# Reading a Predicted Interface on a HEAT Repeat Protein

Our target is a HEAT repeat domain-containing protein from Micromonosporaceae; the sequence shown may be one domain of it. HEAT repeats are stacked pairs of helices.

Target sequence: MEPIEGLRAELDRLQPADFDDMHENADGVERLAAVCDELPGSADAQLWMPLLFALFERLNDVDLGSPGPAVHTLEATGSGYLPLLADSVRRKPTPLTVWMVNRVLNQHPSDRAAWMELLESVQGAPTASDEAVNDARRFLAYQRGQQPGH

The site combines two surfaces. One is polar and acidic, with target residues Asp21, Glu24, Glu30 and Asp63 near Met22 and Ser66. The other is more aromatic and basic, with Trp99, Arg103, Arg138, Phe139 and Tyr142.

The binder is a 63-residue minibinder. Its helix 1 faces the acidic side, while helix 3 runs from Met22 towards the aromatic side, where the chain ends.

Starting binder sequence: SAIVRRFRAALEDAKKVPNLTEDERKTLKAFEKEFEEFVKKGAPKKEFKELYDAFQEKFGPLI

Backbone model:
């Protein structure tokens, strides 16, 4: 079995209860971190990055960390994850991927206007949860307040 | 526990934000102090979660 296929199987086994802080044996963040530690060595980034976005979309109402090992692993690619992030937000905005857009904006990207428009689009997205819409609204207000006043 | 580890990591990330205002630094120190008091008294997970949510409302956009 290819190393990435075993890691895919571990990701697919993660369930909402694994991340429930009130559940006695919730170890989801630790298990996710263990998979994420191995993903960069398992295959080319274009093969493993979609697995993490699929996870985000499947567990769209689950706190996977703050922002957690999966987000940090994607961000460690530098700019490589950015097209996939934008596609994922267009497809199915989640609280986590909306937060990732805000984290991109916090780095003062040269294409700030495009990321702001993406964040604005969440408010009208039929696939967005109320939580994702709420977060997008909060982050837009924050980012608009960070523009130079003069 | 998972919430405590999550909260501690978020506090460390917030300390790395450049150019926090004086009010933001003061507020961050207050959250950090209350977090450590909760650790010392062995606060229930529900109390950690409530404090974490309040922290994220304030600092989530910055981190």
């Amino acid at each position: 079995m290819e190393p990435i296929e075993g890691l895919r199987a571990e990701l697919d086994r993660l369930q909402p209860a694994d991340f429930d802080d009130m559940h006695e044996n919730a170890d989801g963040v630790e298990r996710l971190a263990a998979v994420c530690d191995e993903l960069p060595g398992s295959a080319d980034a274009q093969l493993w990055m979609p697995l993490l976005f699929a996870l985000f979309e499947r567990l769209n109402d689950v706190d996977l960390g703050s922002p957690g090992p999966a987000v940090h692993t994607l961000e460690a690619t530098g700019s490589g994850y950015l097209p996939l992030l934008a596609d994922s937000v267009r497809r199915k905005p989640t609280p986590l991927t909306v937060w990732m857009v805000n984290r991109v904006l916090n780095q003062h990207p040269s294409d700030r206007a495009a990321w702001m428009e993406l964040l604005e689009s969440v408010q009208g997205a039929p696939t967005a949860s109320d939580e994702a819409v709420n977060d997008a609204r909060r982050f837009l207000a924050y980012q608009r307040g960070q523009q130079p006043g003069h | 526990s998972a919430i405590v580890r999550r909260f501690r990591a978020a506090l460390e990330d917030a300390k790395k934000v450049p150019n926090l205002t004086e009010d933001e630094r003061k507020t961050l120190k207050a959250f950090e102090k209350e977090f450590e008091e909760f650790v010392k008294k062995g606060a229930p997970k529900k109390e950690f979660k409530e404090l974490y949510d309040a922290f994220q409302e304030k600092f989530g956009p910055l981190i």

Structures and binding changes alike are computed, by a model that judges predicted interfaces; nothing here is measured. Each candidate is compared with the parent, the best design so far.

## Helix 1 and helix 3 face the target

Binder Ile3, on helix 1, packs against target Asp21. Can we order p.Ile3Asn without worrying about losing binding?

Result: No, predicted binding drops, and the parent stays. Ile3 offers a greasy side chain, and Asn replaces it with a smaller, polar one. Lost hydrophobic contact is a plausible reason, but the variant's pose is too uncertain to show what Asn3 does.

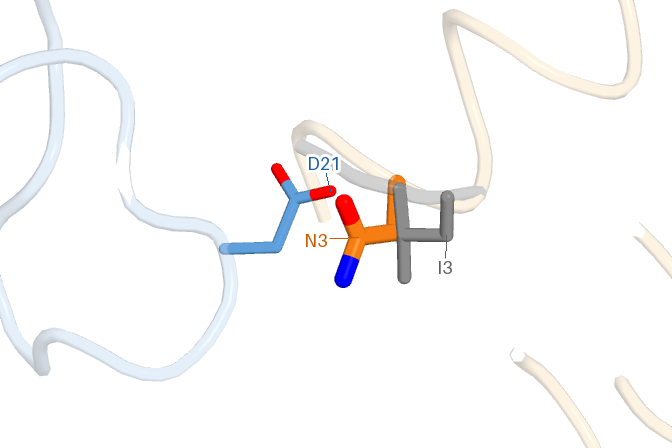
p.Ile3Asn laid onto the earlier design's pose, with the old side chain in gray, the new one in orange and target Asp21 in blue. Only one of the repeated predictions is pictured each time, with dashes for its possible hydrogen bonds; the text follows the consensus of the predictions, so the two can differ.

Now helix 3, where binder Glu57 meets target Arg138. Is it correct to say that p.Glu57Arg outperforms the parent?

Result: Incorrect; predicted binding is on par, and the parent stays. Glu57 packs on Arg138, forms a salt bridge with it and adds a hydrogen bond from its own backbone. Arg57 keeps only a marginal contact, as expected when two positive charges meet. Why so much lost contact costs so little is not explained by the model's contacts.

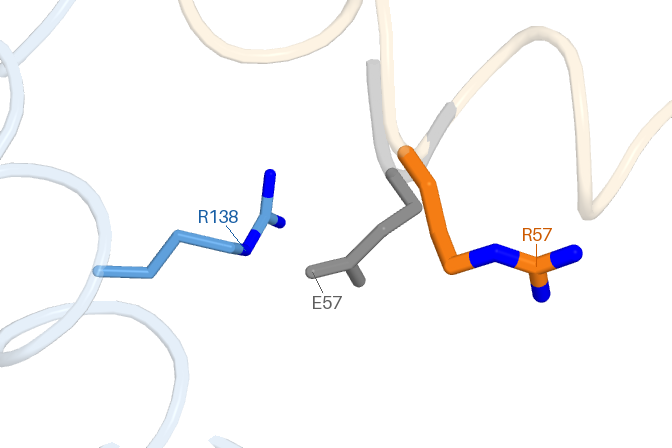
p.Glu57Arg, shown with target Arg138.

Back on helix 1, binder Arg5 forms a salt bridge with target Glu30. Should p.Arg5Lys be considered a downgrade?

Result: No, it is essentially a lateral move in predicted binding, and the parent stays. Lys5 forms the same salt bridge. Both side chains are long and positively charged, which probably is what Glu30 asks for.

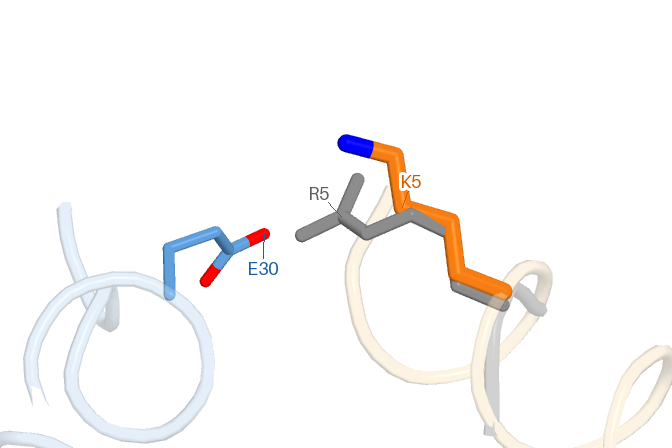
p.Arg5Lys, shown with target Glu30.

## The loop around Asp63 and Ser66

On helix 3, binder Lys46 sits at the edge of the interface near target Met22, and Tyr52 meets target Ser66. Can we order p.Lys46Val/p.Tyr52Pro and keep our binding?

Result: No, predicted binding falls by a large margin, and the parent stays. Tyr52 packs on Ser66 and hydrogen-bonds to it, whereas Lys46 makes only slight contact with Met22. Proline lacks the tyrosine's ring and hydroxyl and tends to disrupt helices, so it is the likelier culprit. The edits came together, though, and the variant has no reliable pose to settle the matter.

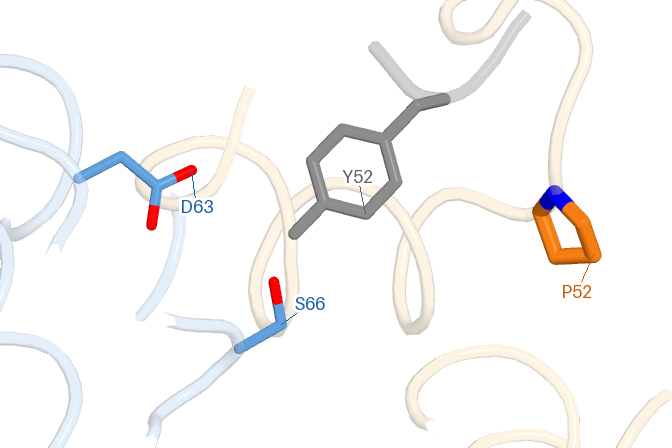
p.Tyr52Pro laid onto the earlier design's pose, with target Asp63 and Ser66.

Binder Arg6, on helix 1, reaches the same loop. Does p.Arg6Pro outperform the parent?

Result: Incorrect; it underperforms in predicted binding, and the parent stays. Arg6 forms salt bridges with target Asp21 and Asp63, hydrogen-bonds to the backbone of Asp63, and packs on Asp63 and Gly65. Proline has no charge to offer two acids, which probably accounts for the loss, although its own contacts cannot be read with confidence.

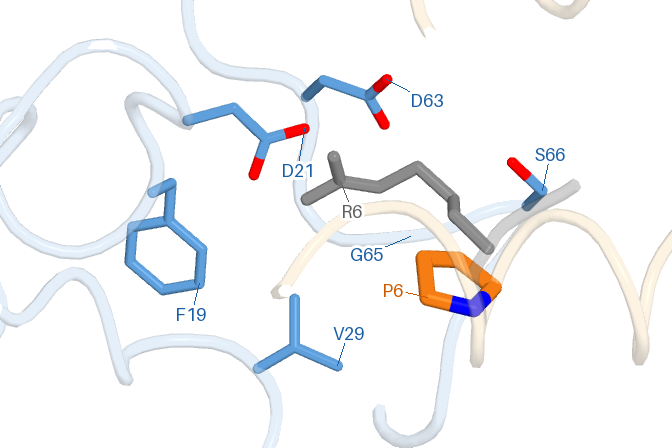
p.Arg6Pro, with target Phe19, Asp21, Val29, Asp63, Gly65 and Ser66.

## The two ends of the binder

Binder Ala2, near the start of helix 1, only grazes target Asp21. Would p.Ala2Leu be a downgrade?

Result: No, predicted binding is about level, and the parent stays. Leu2 packs on target Phe19 and Val29, and the backbone of neighbouring Ile3 gains a hydrogen bond to Asp21. A larger hydrophobic side chain finds hydrophobic partners, yet the added contact brings no predicted gain.

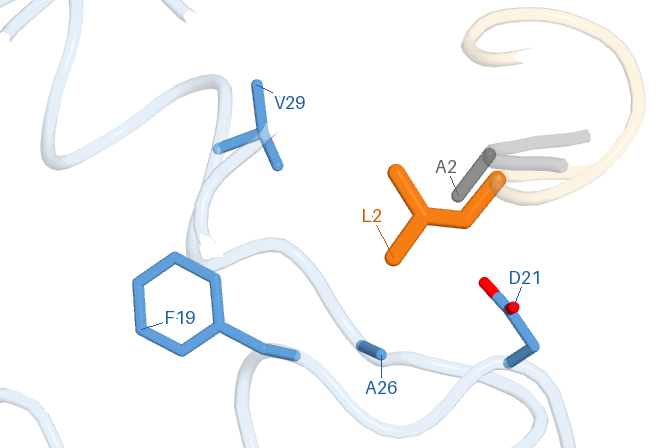
p.Ala2Leu, with target Phe19, Asp21, Ala26 and Val29.

At the other end, binder Leu62 packs on target Tyr142. Is p.Leu62Met safe to order?

Result: Yes, predicted binding should hold steady, though the parent stays. Met62 still packs on Tyr142, and its backbone still hydrogen-bonds to Asn106. Elsewhere, Arg6 loses its hydrogen bond to the backbone of Asp63. Both side chains are flexible and hydrophobic, so the swap is probably mild.

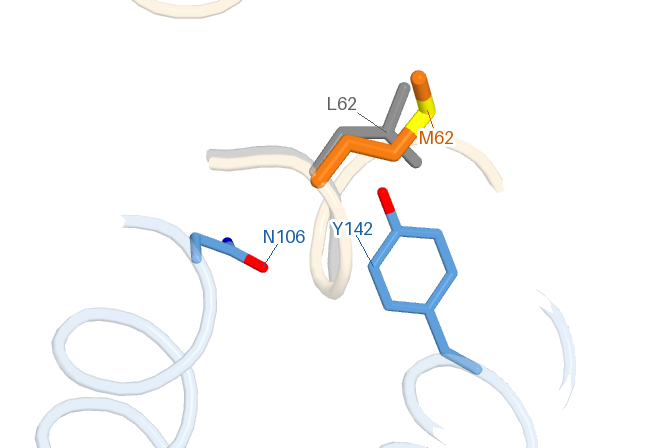
p.Leu62Met, with target Asn106 and Tyr142.

## The middle of helix 3

Binder Gln56 lies near target Arg138 and touches it through a backbone hydrogen bond. Would a negative charge here, p.Gln56Asp, outperform the parent?

Result: Incorrect; predicted performance is on par, and the parent stays. Asp56 keeps the backbone hydrogen bond and adds a salt bridge with Arg138, as opposite charges allow. Meanwhile, Arg6 loses its hydrogen bond to the backbone of Asp63, which may offset the gain.

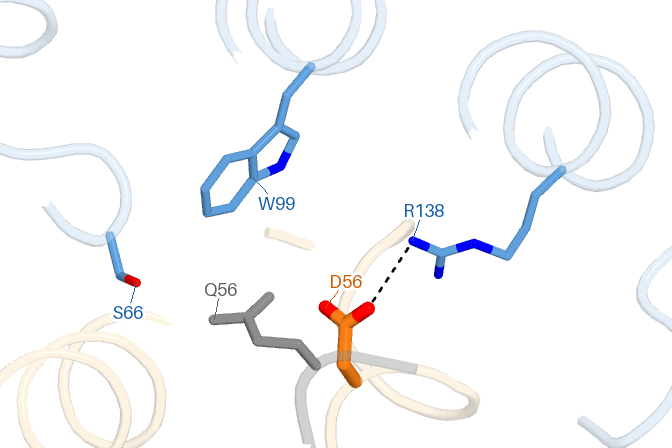
p.Gln56Asp, with target Ser66, Trp99 and Arg138.

Binder Lys45, near the start of helix 3, packs on target Met22 and hydrogen-bonds to the backbone of Asp21. Is p.Lys45Pro a downgrade?

Result: No, it is a lateral move in predicted binding, and the parent stays. Pro45 still packs on Met22 but loses the hydrogen bond, since its side chain has no polar group. The retained packing may be enough.

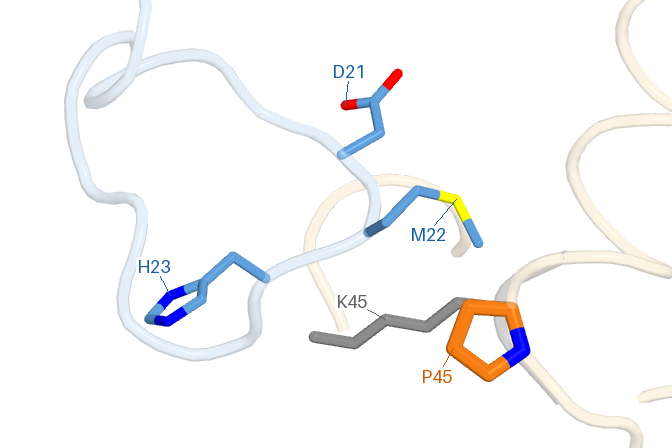
p.Lys45Pro, with target Asp21, Met22 and His23.

What if the acid at position 56 is longer? Can we order p.Gln56Glu without losing binding?

Result: Yes, predicted binding should hold steady, and the parent stays. Glu56 gains a salt bridge with Arg138 but gives up the backbone hydrogen bond. The backbone of Ala2 gains one to Asp21, while Arg6 loses its salt bridge with Asp21 and its hydrogen bond to the backbone of Asp63. Once more, a new charge pair comes with losses elsewhere.

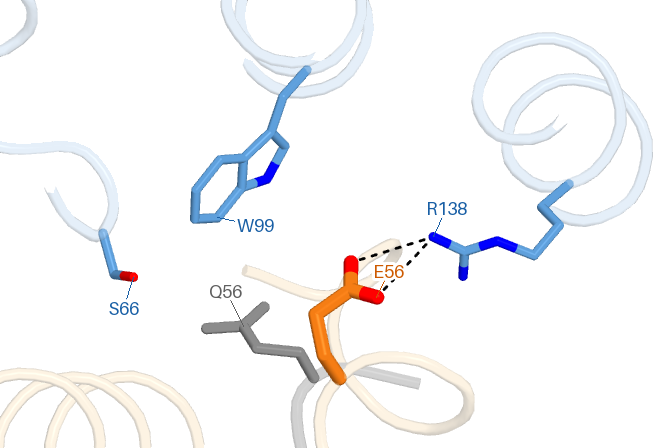
p.Gln56Glu, with target Ser66, Trp99 and Arg138.

## The chain ends at Trp99 and Glu24

Binder Ile63, the final residue, packs on target Trp99. Does p.Ile63Met outperform the parent?

Result: Correct; predicted binding improves by a large margin, and this candidate becomes the parent. Met63 still packs on Trp99, while its backbone hydrogen bond moves from Arg103 to Asn106. Tyr52 also gains a hydrogen bond to Asp63. Methionine is unbranched and flexible, which may suit the broad face of a tryptophan, though the contacts alone hardly account for so large a gain.

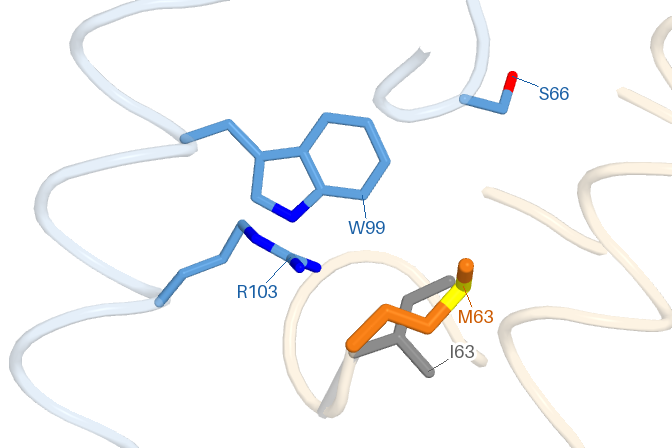
p.Ile63Met, with target Ser66, Trp99 and Arg103.

In the new parent, binder Ala2 packs on Asp21, and Gly60 offers Trp99 only a backbone hydrogen bond. Is p.Ala2Pro/p.Gly60Ser a downgrade?

Result: No, an upgrade in predicted binding, and the pair is carried forward. Pro2 packs on target Glu24 and Ala26. Ser60 keeps the backbone hydrogen bond, packs on Trp99 and Phe139, and hydrogen-bonds to Arg138. Gln56 gains a hydrogen bond to Ser66. Serine brings a small polar side chain where glycine has none, a likely help, but the two edits' shares cannot be separated.

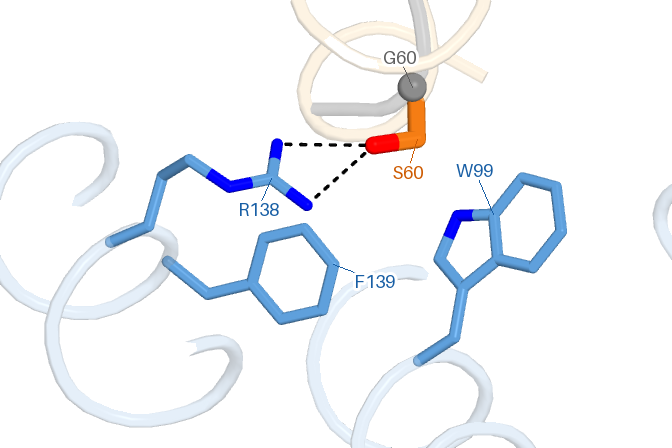
p.Gly60Ser, with target Trp99, Arg138 and Phe139.

Can we now order p.Arg5Ala/p.Met63Phe, removing a charge from helix 1 and placing a ring at the chain's end?

Result: No, predicted binding likely drops, and the parent stays. Ala5 has no steady target contact, so the salt bridge with Glu30 is gone. Phe63 still packs on Trp99, but its backbone hydrogen bond shifts from Asn106 to Trp99. Pro2 loses its packing on Ala26. Lys49 gains a salt bridge with Asp21 and packing on Met22, and Ile3 gains a backbone hydrogen bond with Asp21, yet these do not rescue the design. The lost charge is a plausible cause, but Phe63 may share the blame.

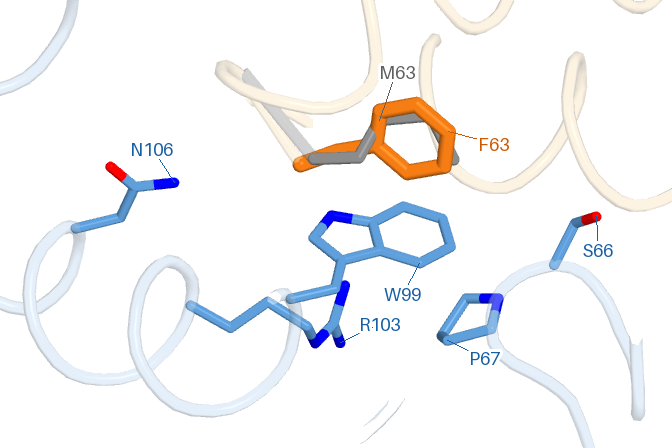
p.Met63Phe, with target Ser66, Pro67, Trp99, Arg103 and Asn106.

## From His72 back to Met22

Binder Asp13, on helix 1, hydrogen-bonds to target His72. Does p.Asp13Glu outperform the parent?

Result: Correct; predicted binding improves, and this candidate becomes the parent. Glu13 keeps the hydrogen bond to His72, and Met63 gains packing on Ser66. Glutamate has the same charge on a slightly longer side chain, which may reach His72 more comfortably.

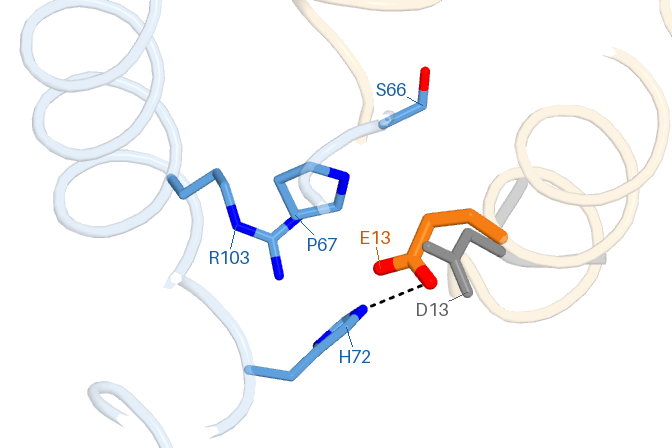
p.Asp13Glu, with target Ser66, Pro67, His72 and Arg103.

Binder Gln56 now hydrogen-bonds to target Ser66. Is the greasy p.Gln56Leu a downgrade?

Result: No, essentially a lateral move in predicted binding, and the parent stays. Leu56 cannot form that side-chain hydrogen bond and only brushes Ser66, Trp99 and Arg138. Met63 loses its packing on Ser66 but gains a backbone hydrogen bond to Trp99, which may compensate.

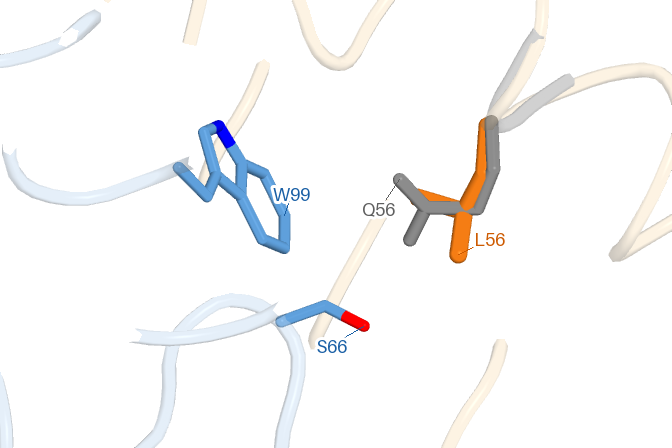
p.Gln56Leu, with target Ser66 and Trp99.

Binder Lys46 still sits at the edge, near target Met22. Can we order p.Lys46Glu without worry?

Result: Yes, predicted binding should hold steady, though the parent stays. Glu46 packs on Met22, Lys49 does too, and Ile3 gains a backbone hydrogen bond with Asp21. Against that, Lys45 loses its packing on Glu24. These small exchanges probably balance.

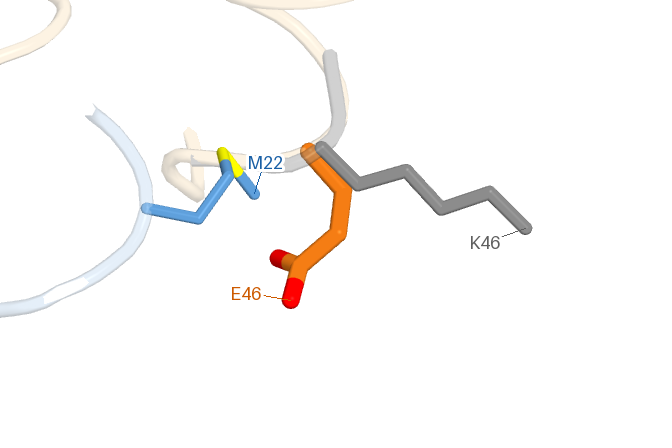
p.Lys46Glu, with target Met22.

## The assembled interface

The overall best is the parent carrying Pro2, Glu13, Ser60 and Met63. It is predicted to bind far better than the starting design, and its modelled interface is confident.

Final binder sequence: SPIVRRFRAALEEAKKVPNLTEDERKTLKAFEKEFEEFVKKGAPKKEFKELYDAFQEKFSPLM

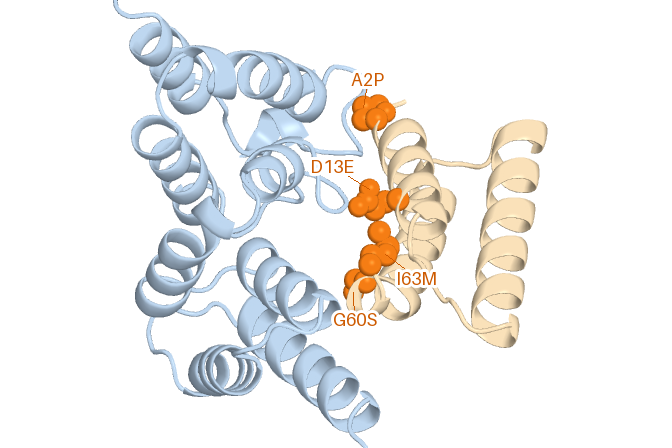
The whole final complex, with the target in pale blue, the binder in pale orange and the side chains that differ from the start as orange spheres.

## What this target wants from a binder

On the acidic side, the predictions favor positive charge. Arg6 answers target Asp21 and Asp63, and replacing it with proline is costly. At position 5, arginine and lysine serve equally well opposite Glu30; alanine appears only in a losing pair, so its cost is likely but unproven. Position 3 favors hydrophobic isoleucine over asparagine, and position 13 favors glutamate over aspartate beside His72.

On the aromatic side, Met63 against Trp99 is the clearest gain. Phenylalanine there is doubtful, having been tried only alongside Ala5. Ser60 looks useful near Trp99, Phe139 and Arg138, but shares its credit with Pro2. Tyr52 deserves keeping for its contacts with Asp63 and Ser66, with the caution that its replacement came paired with Val46.

Other positions are forgiving. Position 56 accepts aspartate, glutamate or leucine, position 62 accepts methionine, and position 57 tolerates even arginine. Proline is best avoided at position 6 and probably at 52, yet position 45 tolerates it. The predictions therefore favor judging each position by its own neighbours: a new contact, even a salt bridge, does not guarantee better predicted binding.